The target is a winged helix-turn-helix transcriptional regulator from Pseudoclavibacter, possibly a single domain of the full protein. Its site spans the helix-turn-helix region and the neighbouring strand and loops.

Target sequence: MVVTPTPDFAWPGAASAAPLDAASANALAHGLQVLADPTRLRILSLVAANPDRPTTVTELVAALGCAQSTASHHLRVLVDGGYLSYERSGTWGLYRLEAPRLLETSASIRPR

Starting design, an 81-residue minibinder: SREDEIAEFKEMLRKFFKPVLENDDTNAKQMQGIKKFQKKHGLSEEEVRKYVSEVIQEFKDKGYPVPEGVEEAVVKNILSQ

Structure prediction before any mutation:
Amino acid sequence: MVVTPTPDFAWPGAASAAPLDAASANALAHGLQVLADPTRLRILSLVAANPDRPTTVTELVAALGCAQSTASHHLRVLVDGGYLSYERSGTWGLYRLEAPRLLETSASIRPR
Amino acid sequence: SREDEIAEFKEMLRKFFKPVLENDDTNAKQMQGIKKFQKKHGLSEEEVRKYVSEVIQEFKDKGYPVPEGVEEAVVKNILSQ
């Protein structure tokens, strides 16, 4: 990927990173906003629980007990945010965790 | 009788699985009803797994594709708080 990773910043008390500029603050805020929903966090944890295989909407609906349209909406938000990948295999939409993206967001808010 | 309770549980499962496997919108009340029934009649985890598996097989026999993980997801949901 040729895209520059998330900007460096430090929490108060860290030695050396520059303060966030407006663009970096906006990007970080958007990435966090994608995660700021209980259903989306549950979806991520369910997908992560079975790392050896992809997850379908049907499995998520069964696990969550929500409407399929609700699950599909949240999946689209997570894919657009980079936290899940989508792949079609025959008739099945398959979702996998993008662990590096989640690690990137986590690292962006950890004290350095 | 226990036979009548099992038959009712399986019918509740059929009503839940049909829209799930047809990719229709589901009603969260259906799962809540199943959970209440499981608690009221003391269905064990082993019984829940058995009857969920049996109902899933009924849908497979009718030609419904059932994605991997659906059985375990439903069992865990029924037994959750």

All structures and outcomes here are computed, and none has been checked by experiment. Each mutant is made from and compared with the best design so far, called the reference.

At the start, binder Asp25 and Thr26 hydrogen-bond to target Ser69 and Cys66, respectively. Binder Pro65 and Pro67 lie against target Trp92, and binder Glu68 forms a salt bridge with target Arg53. The binder's fourth helix runs along target Thr58, Glu59, Ala62 and Ala63.

The first mutant, with histidine in place of binder Asn77, gives a predicted loss. Asparagine in the fourth helix hydrogen-bonds to the backbone of target Ala62. The mutant cannot be placed reliably on the target, so what histidine does here is unclear.

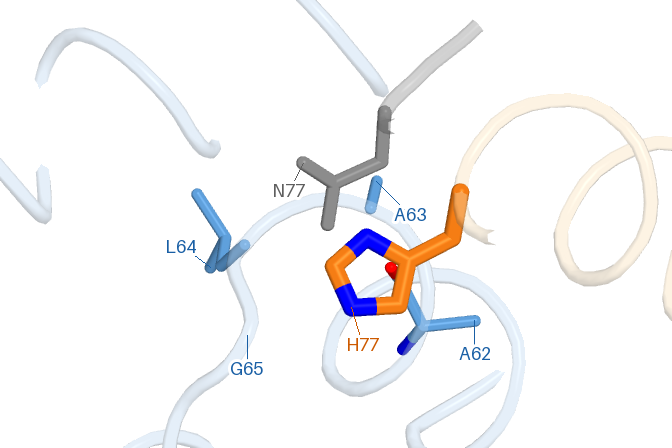
Histidine in place of Asn77 near target Ala62 to Gly65, with the old side chain gray, the new one orange and target residues blue. Throughout, dashed lines are the polar contacts of just the one model drawn; the discussion ignores those that don't recur across predictions.

With histidine in place of binder Asp24 and isoleucine in place of Asn77, the modelled interaction gets weaker. Asp24, in a loop, only grazes target Gln68, and isoleucine has no polar group to reproduce the side-chain bonding of asparagine. The mutant's position is uncertain, and either mutation could be responsible.

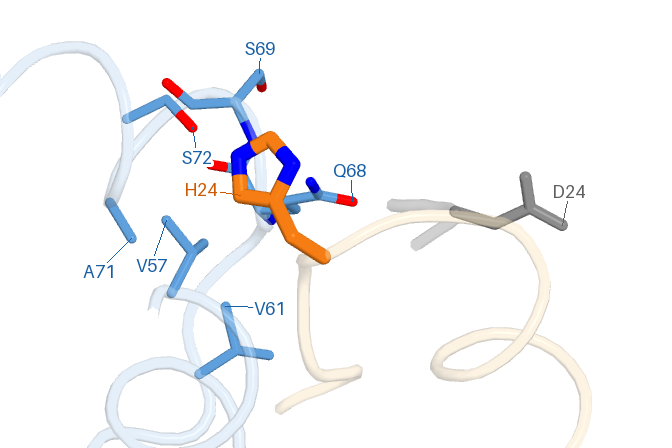
Histidine in place of Asp24, laid onto the reference pose near target Val57, Val61 and Gln68.

Glutamate in place of binder Pro65, together with arginine in place of Asn77, scores above the reference. Glu65 makes a backbone hydrogen bond to target Trp92, where proline simply rested, and Arg77 lies against target Ala62 without the earlier hydrogen bond. The whole binder shifts. It loses the Glu68 salt bridge, but Val20 in its first helix meets target Thr58 and Trp92, and Leu21 also reaches Trp92. This new nonpolar contact may explain the gain, though neither mutation is isolated. Both carry forward.

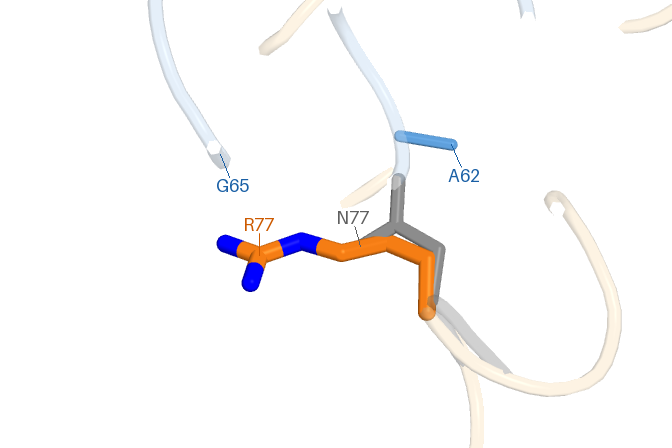
Arginine in place of Asn77 beside target Ala62 and Gly65, with the old binder laid onto the new pose.

Glutamine in place of binder Glu3 and leucine in place of Met31 bring a predicted gain. Position 3 has no steady target contact before or after. In the second helix, Leu31 reaches target Ala62, whose methyl group suits a nonpolar partner and which methionine did not consistently touch. Binder Thr26 takes over hydrogen bonding to target Thr58 from Asp24, which now bonds to the backbone of target Gly93. Leucine is the likelier contributor, but is not tested alone. This mutant becomes the reference.

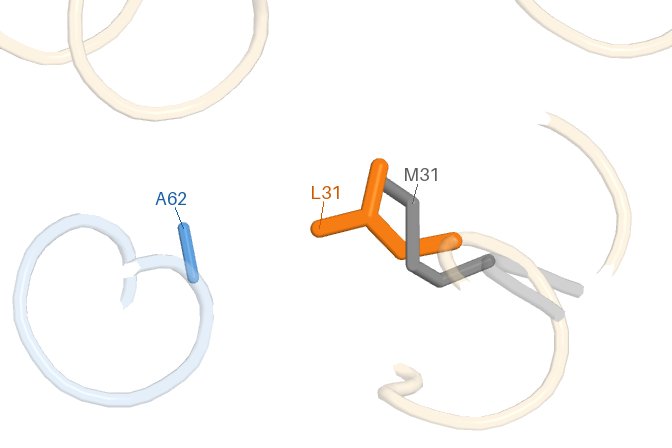
Leucine in place of Met31, next to target Ala62.

A mutant with histidine in place of binder Asp24 and valine in place of Thr26 scores below the reference. His24 trades the bond to target Gly93 for bonds to Thr91. Val26 keeps the contact with target Thr58 and Val61 and the backbone bond to Gln68, but has no hydroxyl for side-chain hydrogen bonds. Binder Val20 and Val70 also come away from target Trp92, so the cost may lie partly outside the loop.

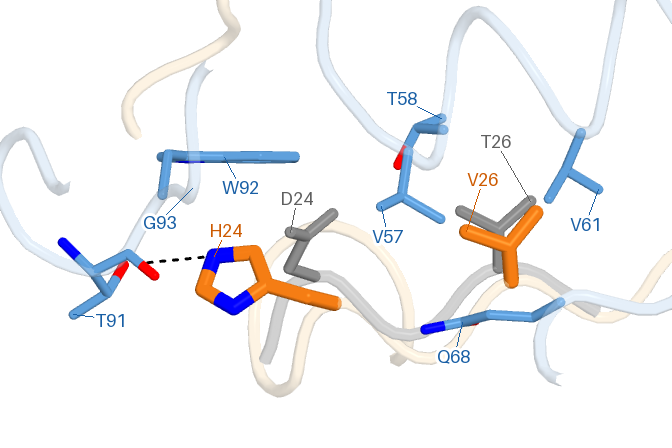
Histidine in place of Asp24 and valine in place of Thr26, among target Thr58, Val61, Gln68 and Thr91 to Gly93.

A large predicted loss follows glutamate in place of binder Pro67 and methionine in place of Glu68. In this loop, proline sits against target Thr56 and Trp92, while Glu68 lies along target Arg53 and bonds to it through its own backbone. No dependable arrangement emerges for the mutant. Losing either the rigid ring or the negative charge near arginine could account for that.

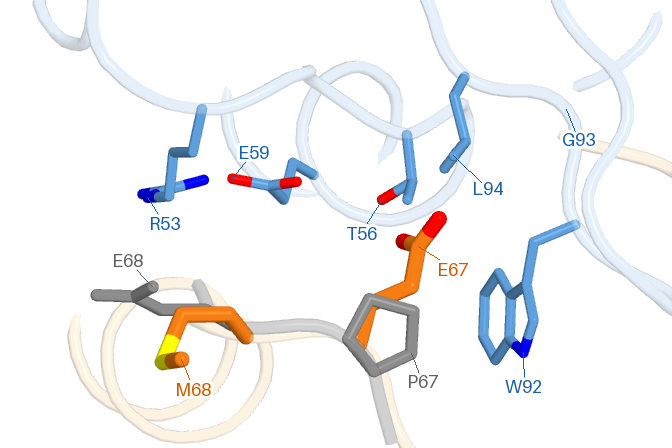
Glutamate in place of Pro67 and methionine in place of Glu68, laid onto the reference pose near target Arg53, Thr56 and Trp92.

Methionine in place of binder Thr26 scores about level with the reference, which stays. It gives up threonine's side-chain hydrogen bonds to target Thr58 and Gln68, keeps the backbone bond to Gln68, and extends its contact from Thr58 and Val61 to Ala62. Binder Asp24 resumes bonding to Thr58. The hydroxyl therefore seems dispensable when other contacts compensate.

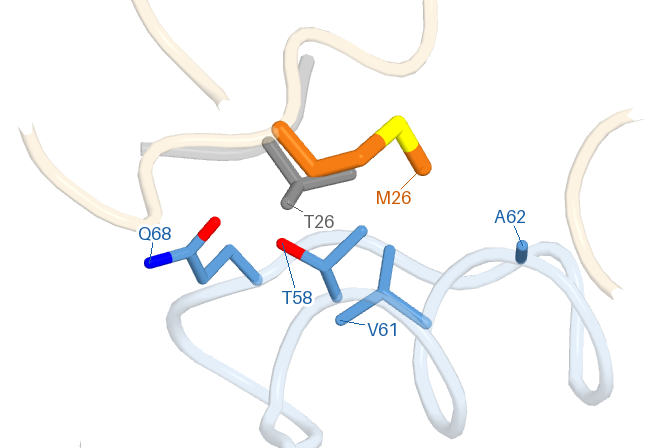
Methionine in place of Thr26, with target Thr58, Val61, Ala62 and Gln68.

The modelled interaction weakens with methionine in place of binder Arg77. Both side chains rest on target Ala62, so the local contact does not explain the result. Elsewhere, binder Val20 leaves target Trp92 and the hydrogen bonds of Asp24 and Thr26 rearrange, suggesting a less favorable seating.

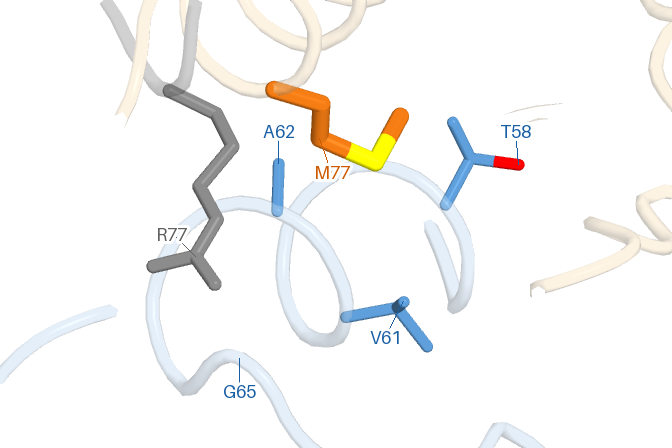
Methionine in place of Arg77, near target Thr58, Val61, Ala62 and Gly65.

Leucine in place of binder Val20 scores far below the reference. Valine touches both target Thr58 and Trp92, whereas leucine keeps only Trp92. The nearby binder loop loses the bond from Asp24 to target Gly93 and the bond from Thr26 to target Thr58. The longer side chain may fit this space poorly and displace its neighbours.

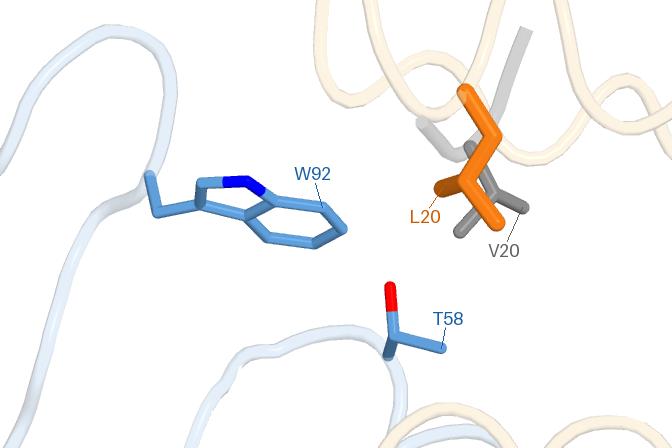
Leucine in place of Val20, beside target Thr58 and Trp92.

Isoleucine in place of binder Val20, paired with threonine in place of Val70, produces a large predicted loss. In the reference both valines contact target Thr58 and Trp92, and the mutant has no trustworthy placement. Extra bulk at position 20 would fit the leucine result, but a hydroxyl at the nonpolar position 70 is also a possible cause.

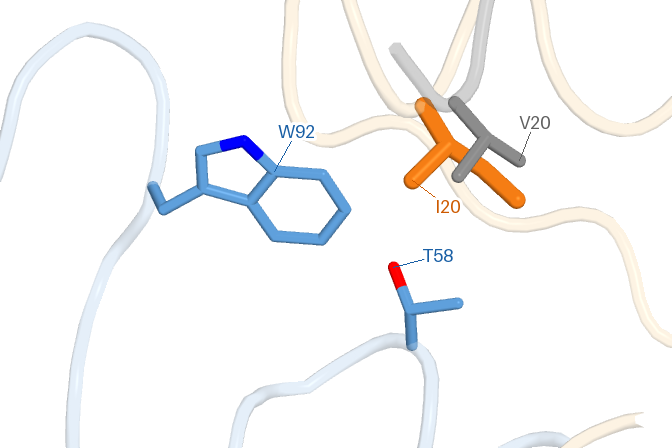
Isoleucine in place of Val20, with target Thr58 and Trp92.

With proline in place of binder Asp24 and leucine in place of Val70, the modelled interaction gets much weaker. Asp24 lies against target Trp92 and bonds to Gly93 and, through its own backbone, to Gln68. Proline lacks both the carboxylate and a backbone NH, while leucine may crowd target Thr58 and Trp92. The binding geometry is unresolved, and the two effects cannot be separated.

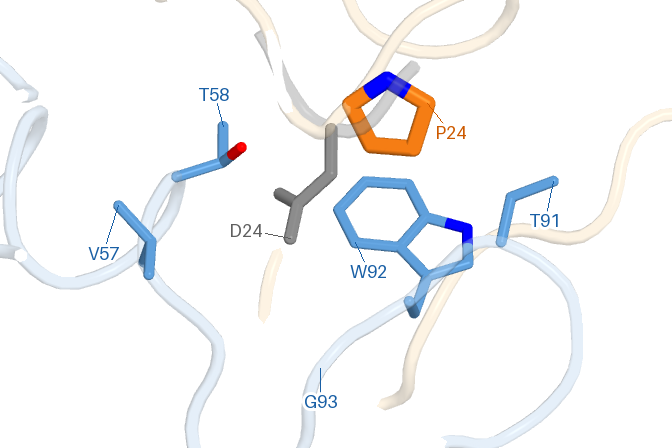
Proline in place of Asp24, near target Val57, Thr58 and Thr91 to Gly93.

Alanine in place of binder Val74 scores far below the reference. This valine in the fourth helix only brushes target Thr58 and Ala62, yet without it the binder finds no reliable position. Such light contact hardly explains the loss, and valine may instead help support the binder's fold.

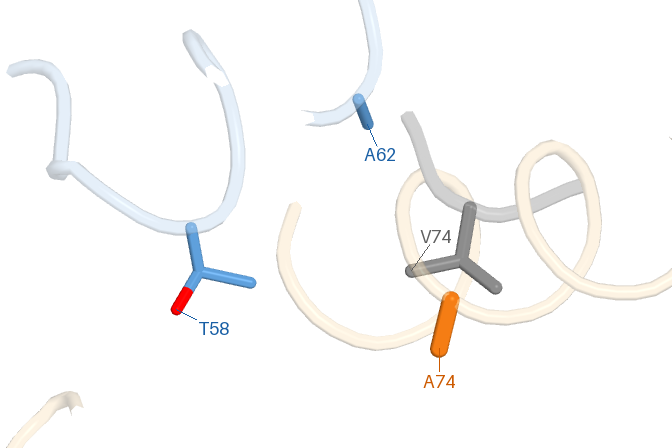
Alanine in place of Val74, near target Thr58 and Ala62.

Arginine in place of binder Val74 also gives a large predicted loss. The light contact with target Thr58 and Ala62 again gives way to an uncertain placement. As both a smaller residue and a long, charged one fare badly, the position probably needs a nonpolar side chain of about valine's size.

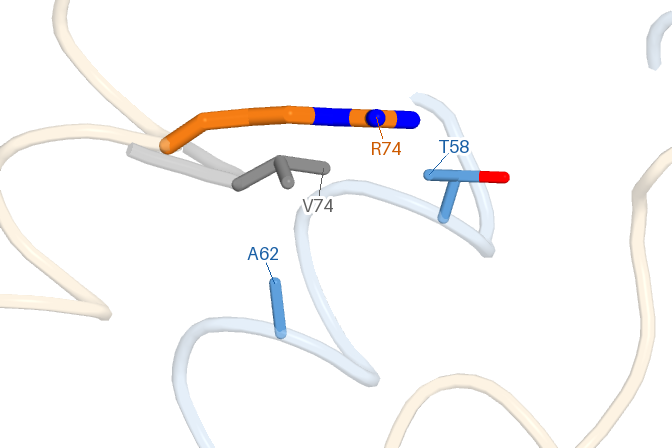
Arginine in place of Val74, laid onto the reference pose near target Thr58 and Ala62.

Asparagine in place of binder Leu21 and leucine in place of Ala28 make the modelled interaction much weaker. Leu21 rests on target Trp92, and Ala28, in the second helix, skims target Val61 and Gly65 to Ala67. The mutant's docking is too uncertain to read. A polar amide is a poor substitute for leucine against an aromatic ring, and position 28 may have little spare room, but neither explanation is tested separately.

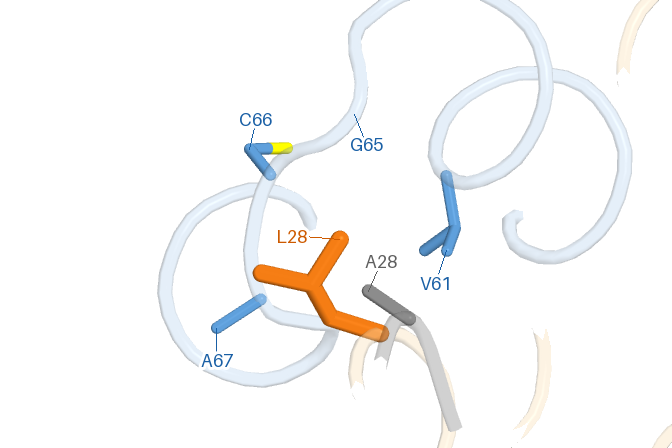
Leucine in place of Ala28, facing target Val61, Gly65, Cys66 and Ala67.

Histidine in place of binder Arg77 yields a large predicted gain. It keeps arginine's contact with target Ala62 and adds a hydrogen bond to that residue's backbone, although binder Val70 loses touch with target Trp92. The compact ring can plausibly provide surface contact and a hydrogen bond at once. The same residue brings a predicted loss in the starting design, so its benefit seems to depend on the intervening mutations and the shifted pose. His77 carries forward.

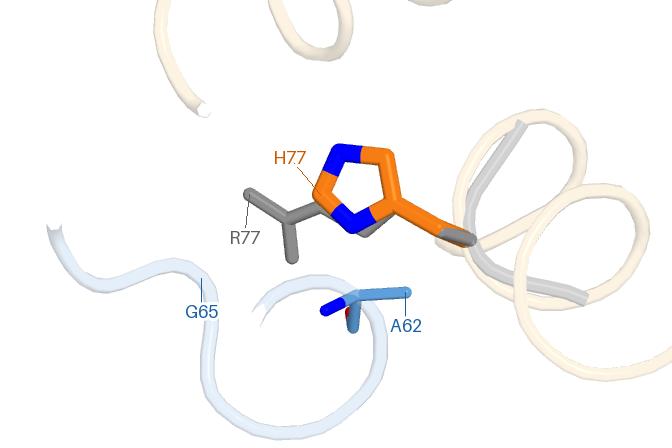
Histidine in place of Arg77, beside target Ala62 and Gly65.

Threonine in place of binder Ala73 scores far below the reference. Both residues lie against target Glu59, so the contacts do not account for the drop. A branched side chain may be too bulky here, or less favorable to the fourth helix than alanine.

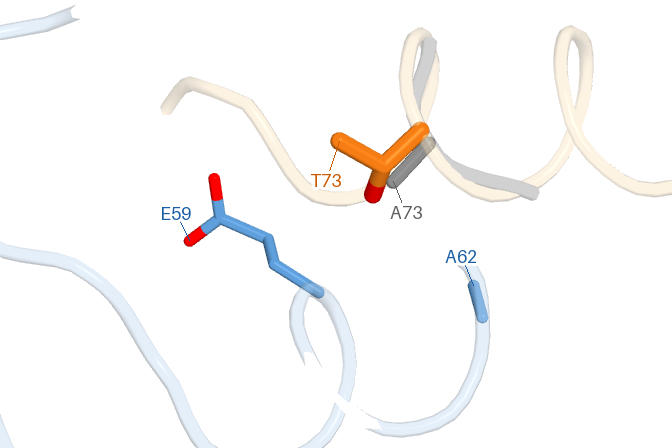
Threonine in place of Ala73, near target Glu59 and Ala62.

The best design overall carries Gln3, Leu31, Glu65 and His77. It scores far above the starting design and has a confidently predicted interface.

Final design: SRQDEIAEFKEMLRKFFKPVLENDDTNAKQLQGIKKFQKKHGLSEEEVRKYVSEVIQEFKDKGYEVPEGVEEAVVKHILSQ

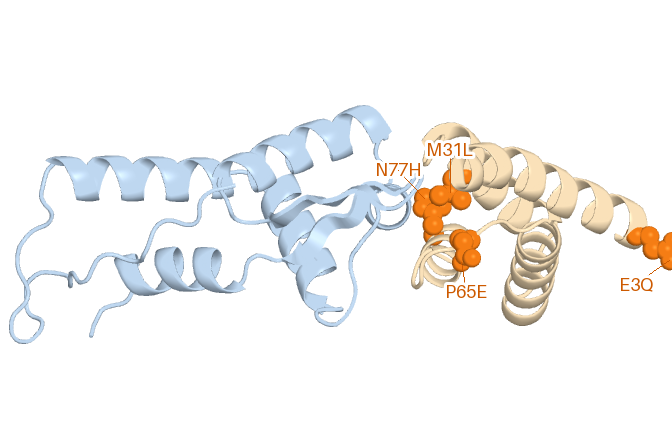
The final complex, with the target pale blue, the binder pale orange and side chains that differ from the start as orange spheres.

The predictions favor a binder that covers target Trp92 and Thr58 with closely fitting nonpolar side chains. Valine at binder position 20 spans both, while Leu21 and Pro67 add contact with Trp92. At target Ala62 they favor leucine at binder position 31 and, in this pose, histidine at position 77, which both touches the alanine and bonds to its backbone.

The favored designs keep Asp24 bonding to target Gly93, backbone bonds from positions 24 and 26 to target Gln68, and Glu68 alongside target Arg53. Position 26 accepts threonine or methionine against target Thr58 and Val61. The predictions argue against enlarging Val20, putting threonine at position 73, or making Val74 smaller or charged. Changes at binder positions 21, 24, 28, 67, 68 and 70 also score poorly, but only in paired mutations, so the case for keeping each one is less certain.